Redesigning an antibody Fv against a Trichoplax PH domain protein

The target was a PH domain-containing protein from Trichoplax, possibly just one domain of it. The binder was an antibody Fv, with heavy (HC) and light (LC) chains each numbered sequentially.

Target: MEESGNSHKEGWLYKRHSNFVAHKWKKLWFRLKDTKLYYGESEQDLIKSLELEGCELAESSIDKKEFCFCIKPHKSKRIYYIHACNRDDQNEWMQAICFAKATGNTTDQSQACIIQ

Starting Fv: VH: EVQLVESGPALVKPTQTLTLTCSFSGFSLEDYGVAVSWIRQPPGKALEWLALIFHEDGSTYITYSSSLKTRLTISKDTSKSQVVLTMTNMDPVDTATYYCARNIYNEEQDSSWADLWGRGTLVTVSS VL: QPVLTQPPSASGTPGQRVTISCSGSSSNIGSYGVSWYQQVPGTAPKLLIYGNNNRPSGVPDRFSGSKSATSASLAISGLQSEDEADYYCAARDISGTVSNVFGGGTKLTVL

Predicted complex (target, then binder):
Amino acid sequence: MEESGNSHKEGWLYKRHSNFVAHKWKKLWFRLKDTKLYYGESEQDLIKSLELEGCELAESSIDKKEFCFCIKPHKSKRIYYIHACNRDDQNEWMQAICFAKATGNTTDQSQACIIQ
Amino acid sequence: EVQLVESGPALVKPTQTLTLTCSFSGFSLEDYGVAVSWIRQPPGKALEWLALIFHEDGSTYITYSSSLKTRLTISKDTSKSQVVLTMTNMDPVDTATYYCARNIYNEEQDSSWADLWGRGTLVTVSS
Amino acid sequence: QPVLTQPPSASGTPGQRVTISCSGSSSNIGSYGVSWYQQVPGTAPKLLIYGNNNRPSGVPDRFSGSKSATSASLAISGLQSEDEADYYCAARDISGTVSNVFGGGTKLTVL
């Protein structure tokens, strides 16, 4: 059961880091607060964030990773790929993000993030 | 609107160092998923990739052709929208048209491609 | 010695379908997206296909790309005289330090 008014969540997740020379999954600390998802190398060093309001959220099979989801911030070219440690953790994160990105009732349905 | 233009000497002597400049407009190396690369093509021969430079999270990253890496240096000047390639110890076999190109990276496809090319500049290495 | 292997030449008559192959390995085509370039002699290469099968804006839909395992293919349907050019495939390669590699090129002649 989702707890109303408690859209705060934090913990370790793995984020895909990919560019012209490398791709790897980095373990980072994430903190969801209000409509923003903060992240960094540690709980005390959350120097990056992304805006969740109006974002697209879906499950992903990129790199054949289990428990993976993706976030495409509103009006952004970038897609963020994140995987959790297990299915329950994935579901809890996706529900928390879904709540933060929208108002009103939303069905917890996963969709693949696709960019062409 | 988006352009890259190569400049440098048309003729160098063996053992000299070649310096080529890529001047570009209509994009920034600080844009997400953008890089500049150098490619050469000896007359009548295939394209050969040389180097790539990009910016990410406040840092500059570079990769070189493995066979030529000891002779190559690439750098950028973001304020001038320029990338510079230096190649030491030139030899007649290095005679080629040298291109710079904009590369795009896309995480979804885990791929990179050169979507825009300069016109190229012919460099002849002759004694 | 290109890492990606292409036939050195191909030919067809106007209106025909022509395919150009590009053979690689698990360290390049098998793992990464393939791009294709057209080069009219005396000019710079031009992007035709990226990410295996995507066409940039302005490229006619008679050009198409595909990939299977460690090989890629460029198909040109409705061949036209203006398609006479050299064609190169390319991909990222990780067999050593991360690099980009081109095929040896295919000269297409329109008969």

The site centered on the target loop Asn19, Phe20 and Val21, the preceding strand residues Arg16, His17 and Ser18, and the basic side chains of Lys48 and Arg78. Every structure and binding outcome here was computed, and none was measured. Each variant was built on and compared with the working design, meaning the best one up to that point.

1. With HC E56H, predicted affinity went down. HC Glu56, in CDR-H2, had hydrogen bonded to target His17 and Asn19 and rested against Asn19. Histidine may have lacked the reach or charge to replace it, but the variant could not be placed reliably, so that was only an inference. The change was dropped.

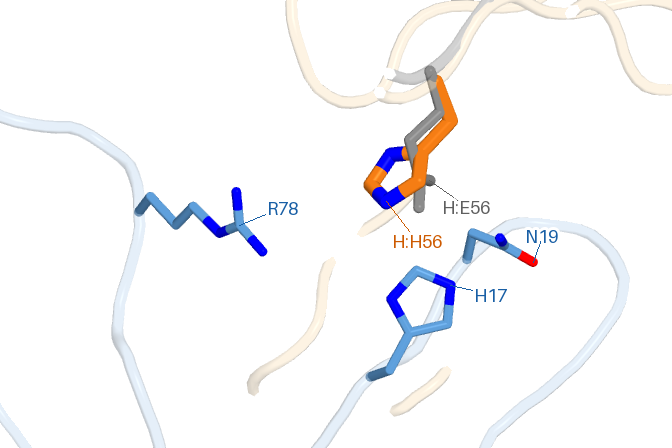
HC E56H laid onto the earlier pose near target His17, Asn19 and Arg78, with the old side chain gray, the new one orange and target residues blue. Dashes in these pictures mark polar contacts in a single prediction; a bond that most other predictions lack is treated as absent in the text.

2. HC E108F weakened predicted binding and was discarded. HC Glu108, in CDR-H3, had only grazed target Ile79 and Tyr81. An aromatic ring could in principle suit such neighbors, but no dependable pose emerged, and the faint original contacts did not explain the loss.

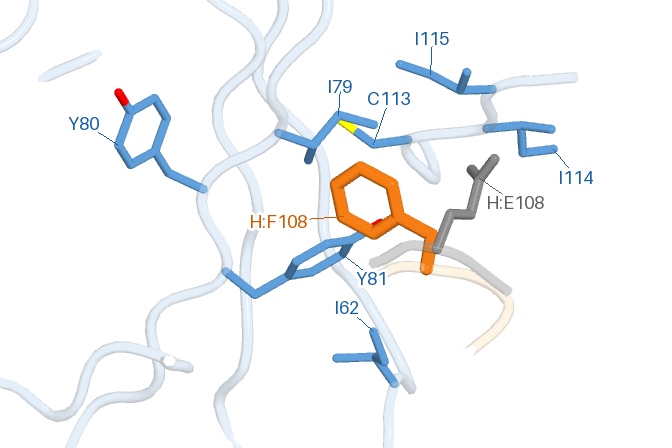
HC E108F laid onto the earlier pose, with target residues including Ile62, Ile79 and Tyr81.

3. The modeled outcome for HC D57R was a loss. HC Asp57, in CDR-H2, had formed a salt bridge with target Lys48. Arginine presumably turned that attraction into repulsion, although the variant's position on the target was uncertain. Aspartate stayed.

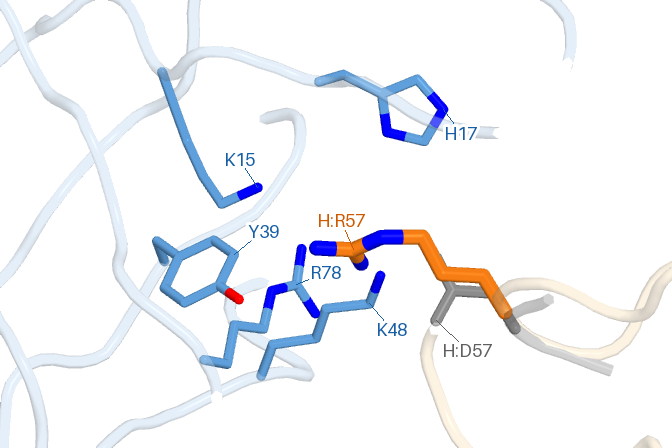
HC D57R laid onto the earlier pose, with target residues including His17, Lys48 and Arg78.

4. HC E56N was predicted to weaken binding and was set aside. Asparagine can hydrogen bond, but it is shorter than glutamate and uncharged, and again there was no trustworthy pose. Taken with the histidine result, this suggested that polarity alone was not enough opposite target His17 and Asn19.

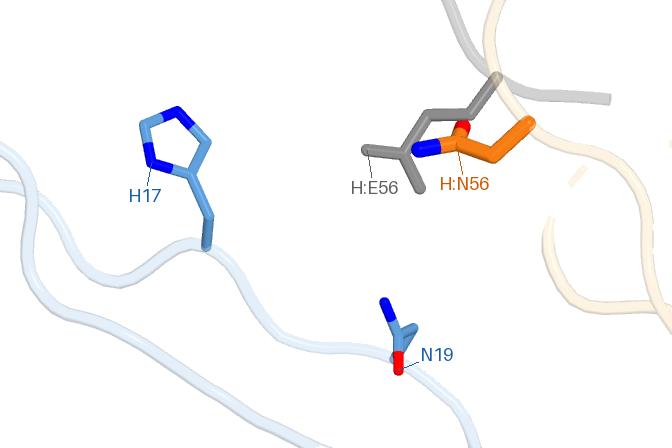
HC E56N beside target His17 and Asn19.

5. With HC F54D and HC Y105F together, computed affinity fell. HC Phe54 in CDR-H2 had lain across target Asn19, Phe20 and Val21, while HC Tyr105 in CDR-H3 had touched Ser18 through Phe20 and hydrogen bonded to Ser18. The pair put a charge where a ring had covered greasy side chains and also removed a hydroxyl. Either could have hurt, and the unresolved pose could not separate them. Neither was kept.

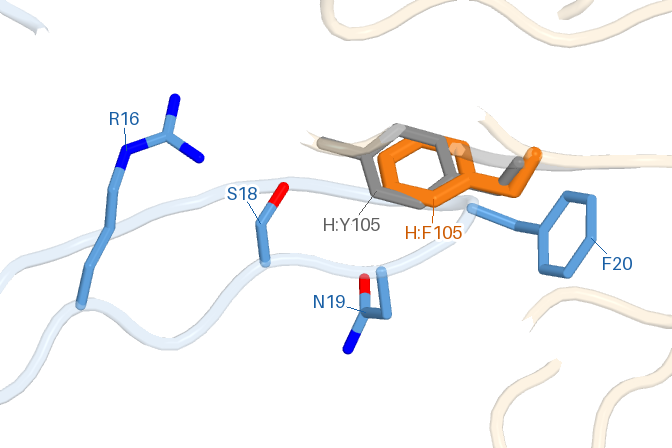
HC Y105F beside target Arg16, Ser18, Asn19 and Phe20.

6. HC D110N greatly improved predicted binding and entered the working design. HC Asp110, in CDR-H3, had made a salt bridge with target Arg16. Asparagine instead hydrogen bonded to target Ser18 and His23 and sat against His23. HC Tyr105 also gained a bond to the Asn19 backbone, while HC Asn103 and LC Arg92 lost contacts with Phe20. An amide can both donate and accept hydrogen bonds, which probably suited this spot better than a charge.

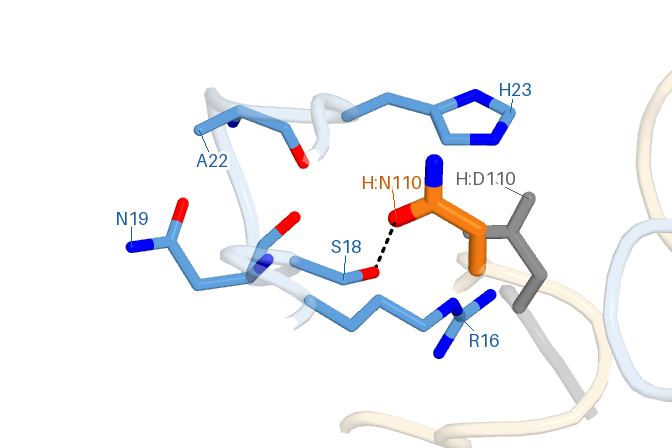
HC D110N among target Arg16, Ser18, Asn19, Ala22 and His23.

7. For HC Y105H with LC Y32F, the computed result was a gain, and both were carried forward. HC His105 preserved the tyrosine's contacts and added a hydrogen bond to the target Ser18 backbone, perhaps because a compact polar ring fitted closer. In CDR-L1, LC Tyr32 had bonded to target His23, whereas phenylalanine made no lasting contact. Elsewhere, HC Asn103 returned to Phe20, and HC Glu107 picked up contact with Ser18 and a salt bridge with Arg78. Neither change could be credited alone.

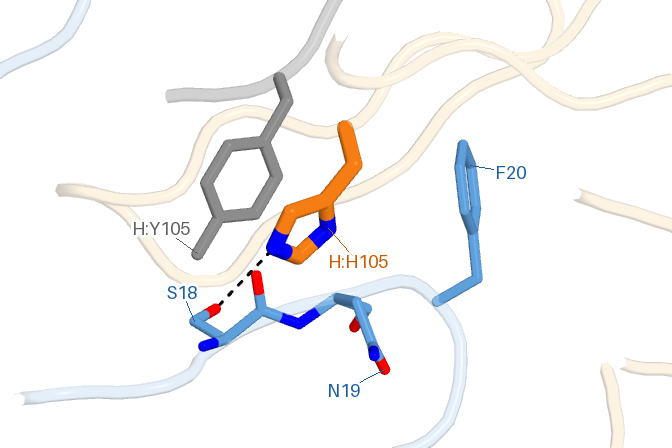
HC Y105H beside target Ser18, Asn19 and Phe20.

8. HC G33L was predicted to strengthen binding and was adopted. This CDR-H1 position only brushed target Phe20 with either residue, so direct contact did not account for the gain. Replacing flexible glycine may have steadied the binder's loops. The visible difference lay at HC Glu107, which traded packing against target Ser18 for a backbone hydrogen bond to it.

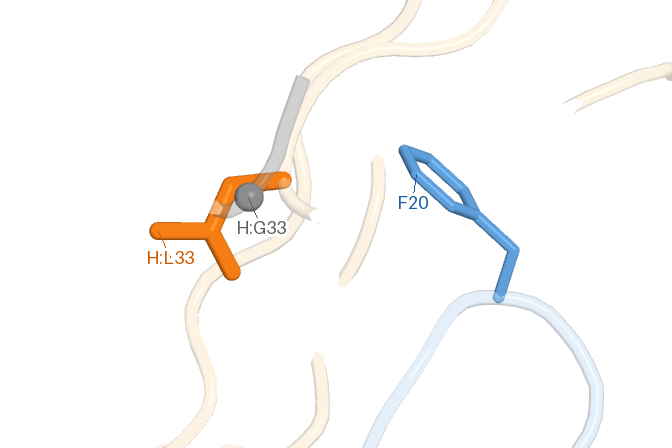
HC G33L near target Phe20.

9. With HC N103L, predicted affinity stayed about level, so asparagine remained. Both side chains leaned on target Phe20 from CDR-H3. They are similar in size, which suggested that filling the space mattered more here than polarity.

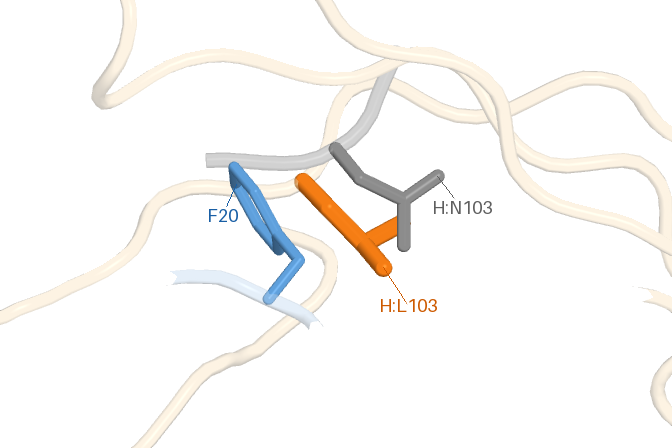
HC N103L beside target Phe20.

10. HC N110D with LC F32Y sharply weakened modeled binding, and both reversions were rejected. HC Asp110 recovered the salt bridge to target Arg16 and still bonded to Ser18, but lost His23. LC Tyr32 found no stable partner. Further away, HC Tyr32 let go of target Arg78 and the bridge from HC Asp57 to Lys48 broke. Given variant 6, aspartate was the likelier cause, possibly because pairing with Arg16 shifted the whole interface.

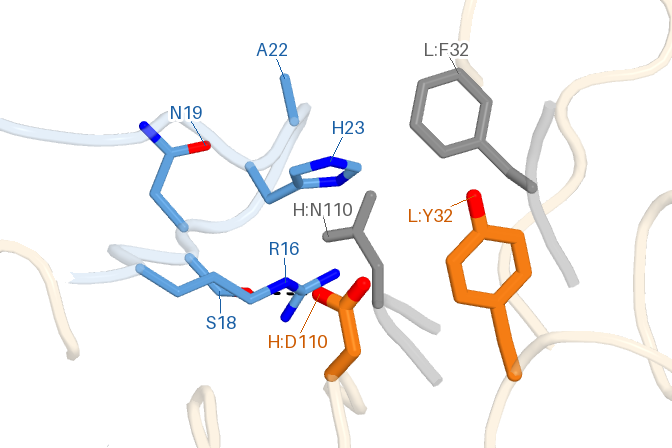
HC N110D and LC F32Y, with target Arg16, Ser18, Asn19, Ala22 and His23.

11. The predicted outcome for HC L52V with HC E108D was a large loss, and neither was retained. Both shortened a side chain. In CDR-H2, valine no longer held target Phe20 as leucine had. HC Glu108 had by now been bonding to target Tyr81, lying against it and reaching Arg16 through a backbone hydrogen bond, but aspartate moved over to Arg78. Contacts from other HC residues to Ser18, Asn19 and Val21 also disappeared. Lost reach at either position could have been responsible.

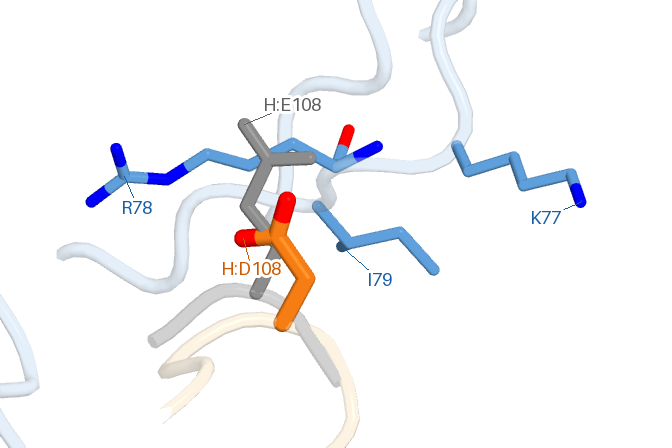
HC E108D with the old binder laid onto the new pose, near target Lys77, Arg78 and Ile79.

12. HC L52F was predicted to leave binding essentially unchanged, and the working design kept leucine. The ring met target Phe20 just as leucine had. HC Glu108 gained contact with target Ile62, while framework HC Thr63 lost Val21. There seemed to be room for extra bulk, but no clear reward for it.

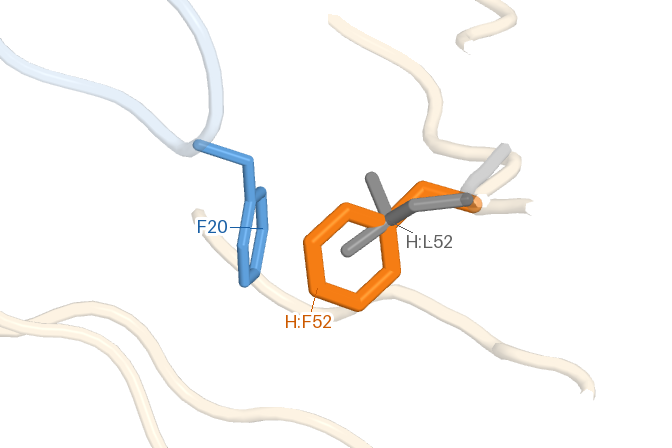
HC L52F beside target Phe20.

13. With HC D57F and HC S112E, predicted affinity dropped steeply, and both were discarded. HC Phe57 gave up the salt bridge to target Lys48 and merely skimmed His17. HC Glu112, in CDR-H3, touched Phe20 as serine had, but brought a charge next to that nonpolar ring. HC Asn110 also lost contacts with Ser18 and His23, and HC Glu108 lost Arg16. The missing bridge echoed variant 3, though either change could have contributed.

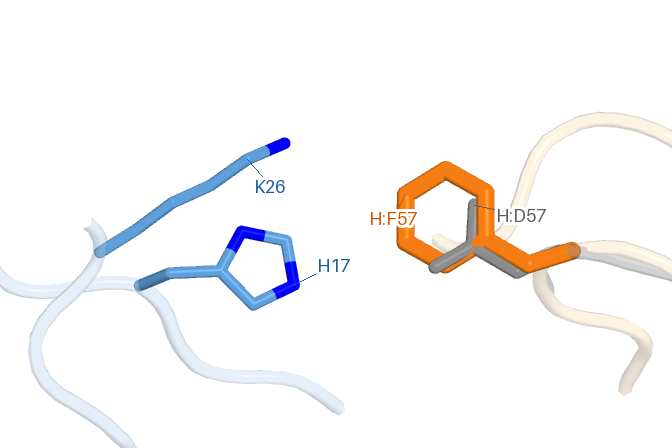
HC D57F with the old binder laid onto the new pose, near target His17 and Lys26.

14. HC Y32F with HC L52F improved predicted binding, and both were kept. HC Phe32, in CDR-H1, still lay against target Arg78 but lacked the tyrosine's hydrogen bond. HC Phe52 now covered Val21 as well as Phe20, while HC Thr63 left Val21. HC Leu33 reached Asn19, and HC Glu107 went back to packing on Ser18 in place of its backbone bond. Since HC L52F alone had been neutral, the gain probably came from HC Y32F or from the combination.

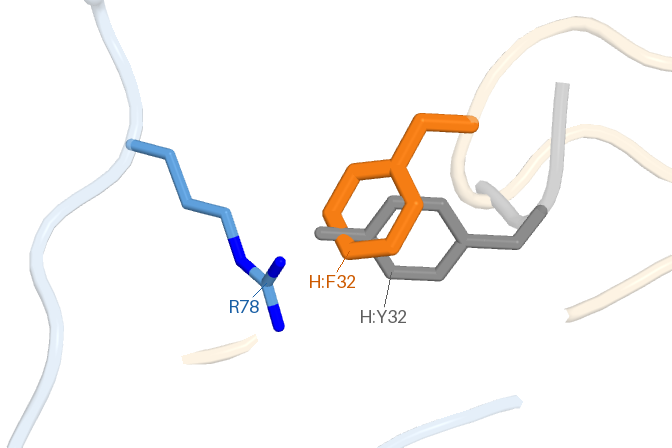
HC Y32F beside target Arg78.

That variant was the best overall, with a confidently modeled interface and far stronger predicted binding than the start. It carried HC Y32F, G33L, L52F, Y105H and D110N, plus LC Y32F.

Final Fv: VH: EVQLVESGPALVKPTQTLTLTCSFSGFSLEDFLVAVSWIRQPPGKALEWLAFIFHEDGSTYITYSSSLKTRLTISKDTSKSQVVLTMTNMDPVDTATYYCARNIHNEEQNSSWADLWGRGTLVTVSS VL: QPVLTQPPSASGTPGQRVTISCSGSSSNIGSFGVSWYQQVPGTAPKLLIYGNNNRPSGVPDRFSGSKSATSASLAISGLQSEDEADYYCAARDISGTVSNVFGGGTKLTVL

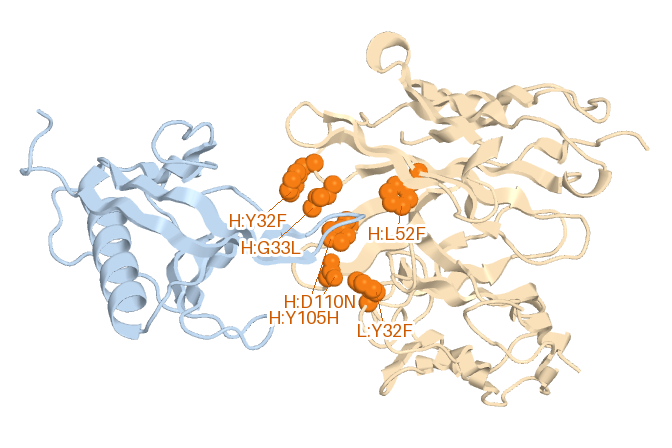
The final complex, with the target pale blue, the binder pale orange and side chains that differ from the start as orange spheres.

The predictions favored enclosing target Phe20 and Val21 with sizable hydrophobic side chains, leucine or phenylalanine at HC 52 and phenylalanine at HC 54, supported by LC Arg92 and Val98. Around target Ser18 and His23 they favored neutral hydrogen bonders, most clearly HC Asn110, with HC His105 beside it. Acids suited the rim: HC Glu56 at target His17 and Asn19, HC Asp57 at Lys48, HC Glu107 at Arg78 and HC Glu108 at Tyr81. Against Arg78, a ring at HC 32 needed no hydroxyl.

They argued against replacing HC Glu56, Asp57 or Glu108, and against aspartate at HC 110 despite its salt bridge. On the weaker evidence of paired changes, they also disfavored shrinking HC 52 or placing a carboxylate next to target Phe20.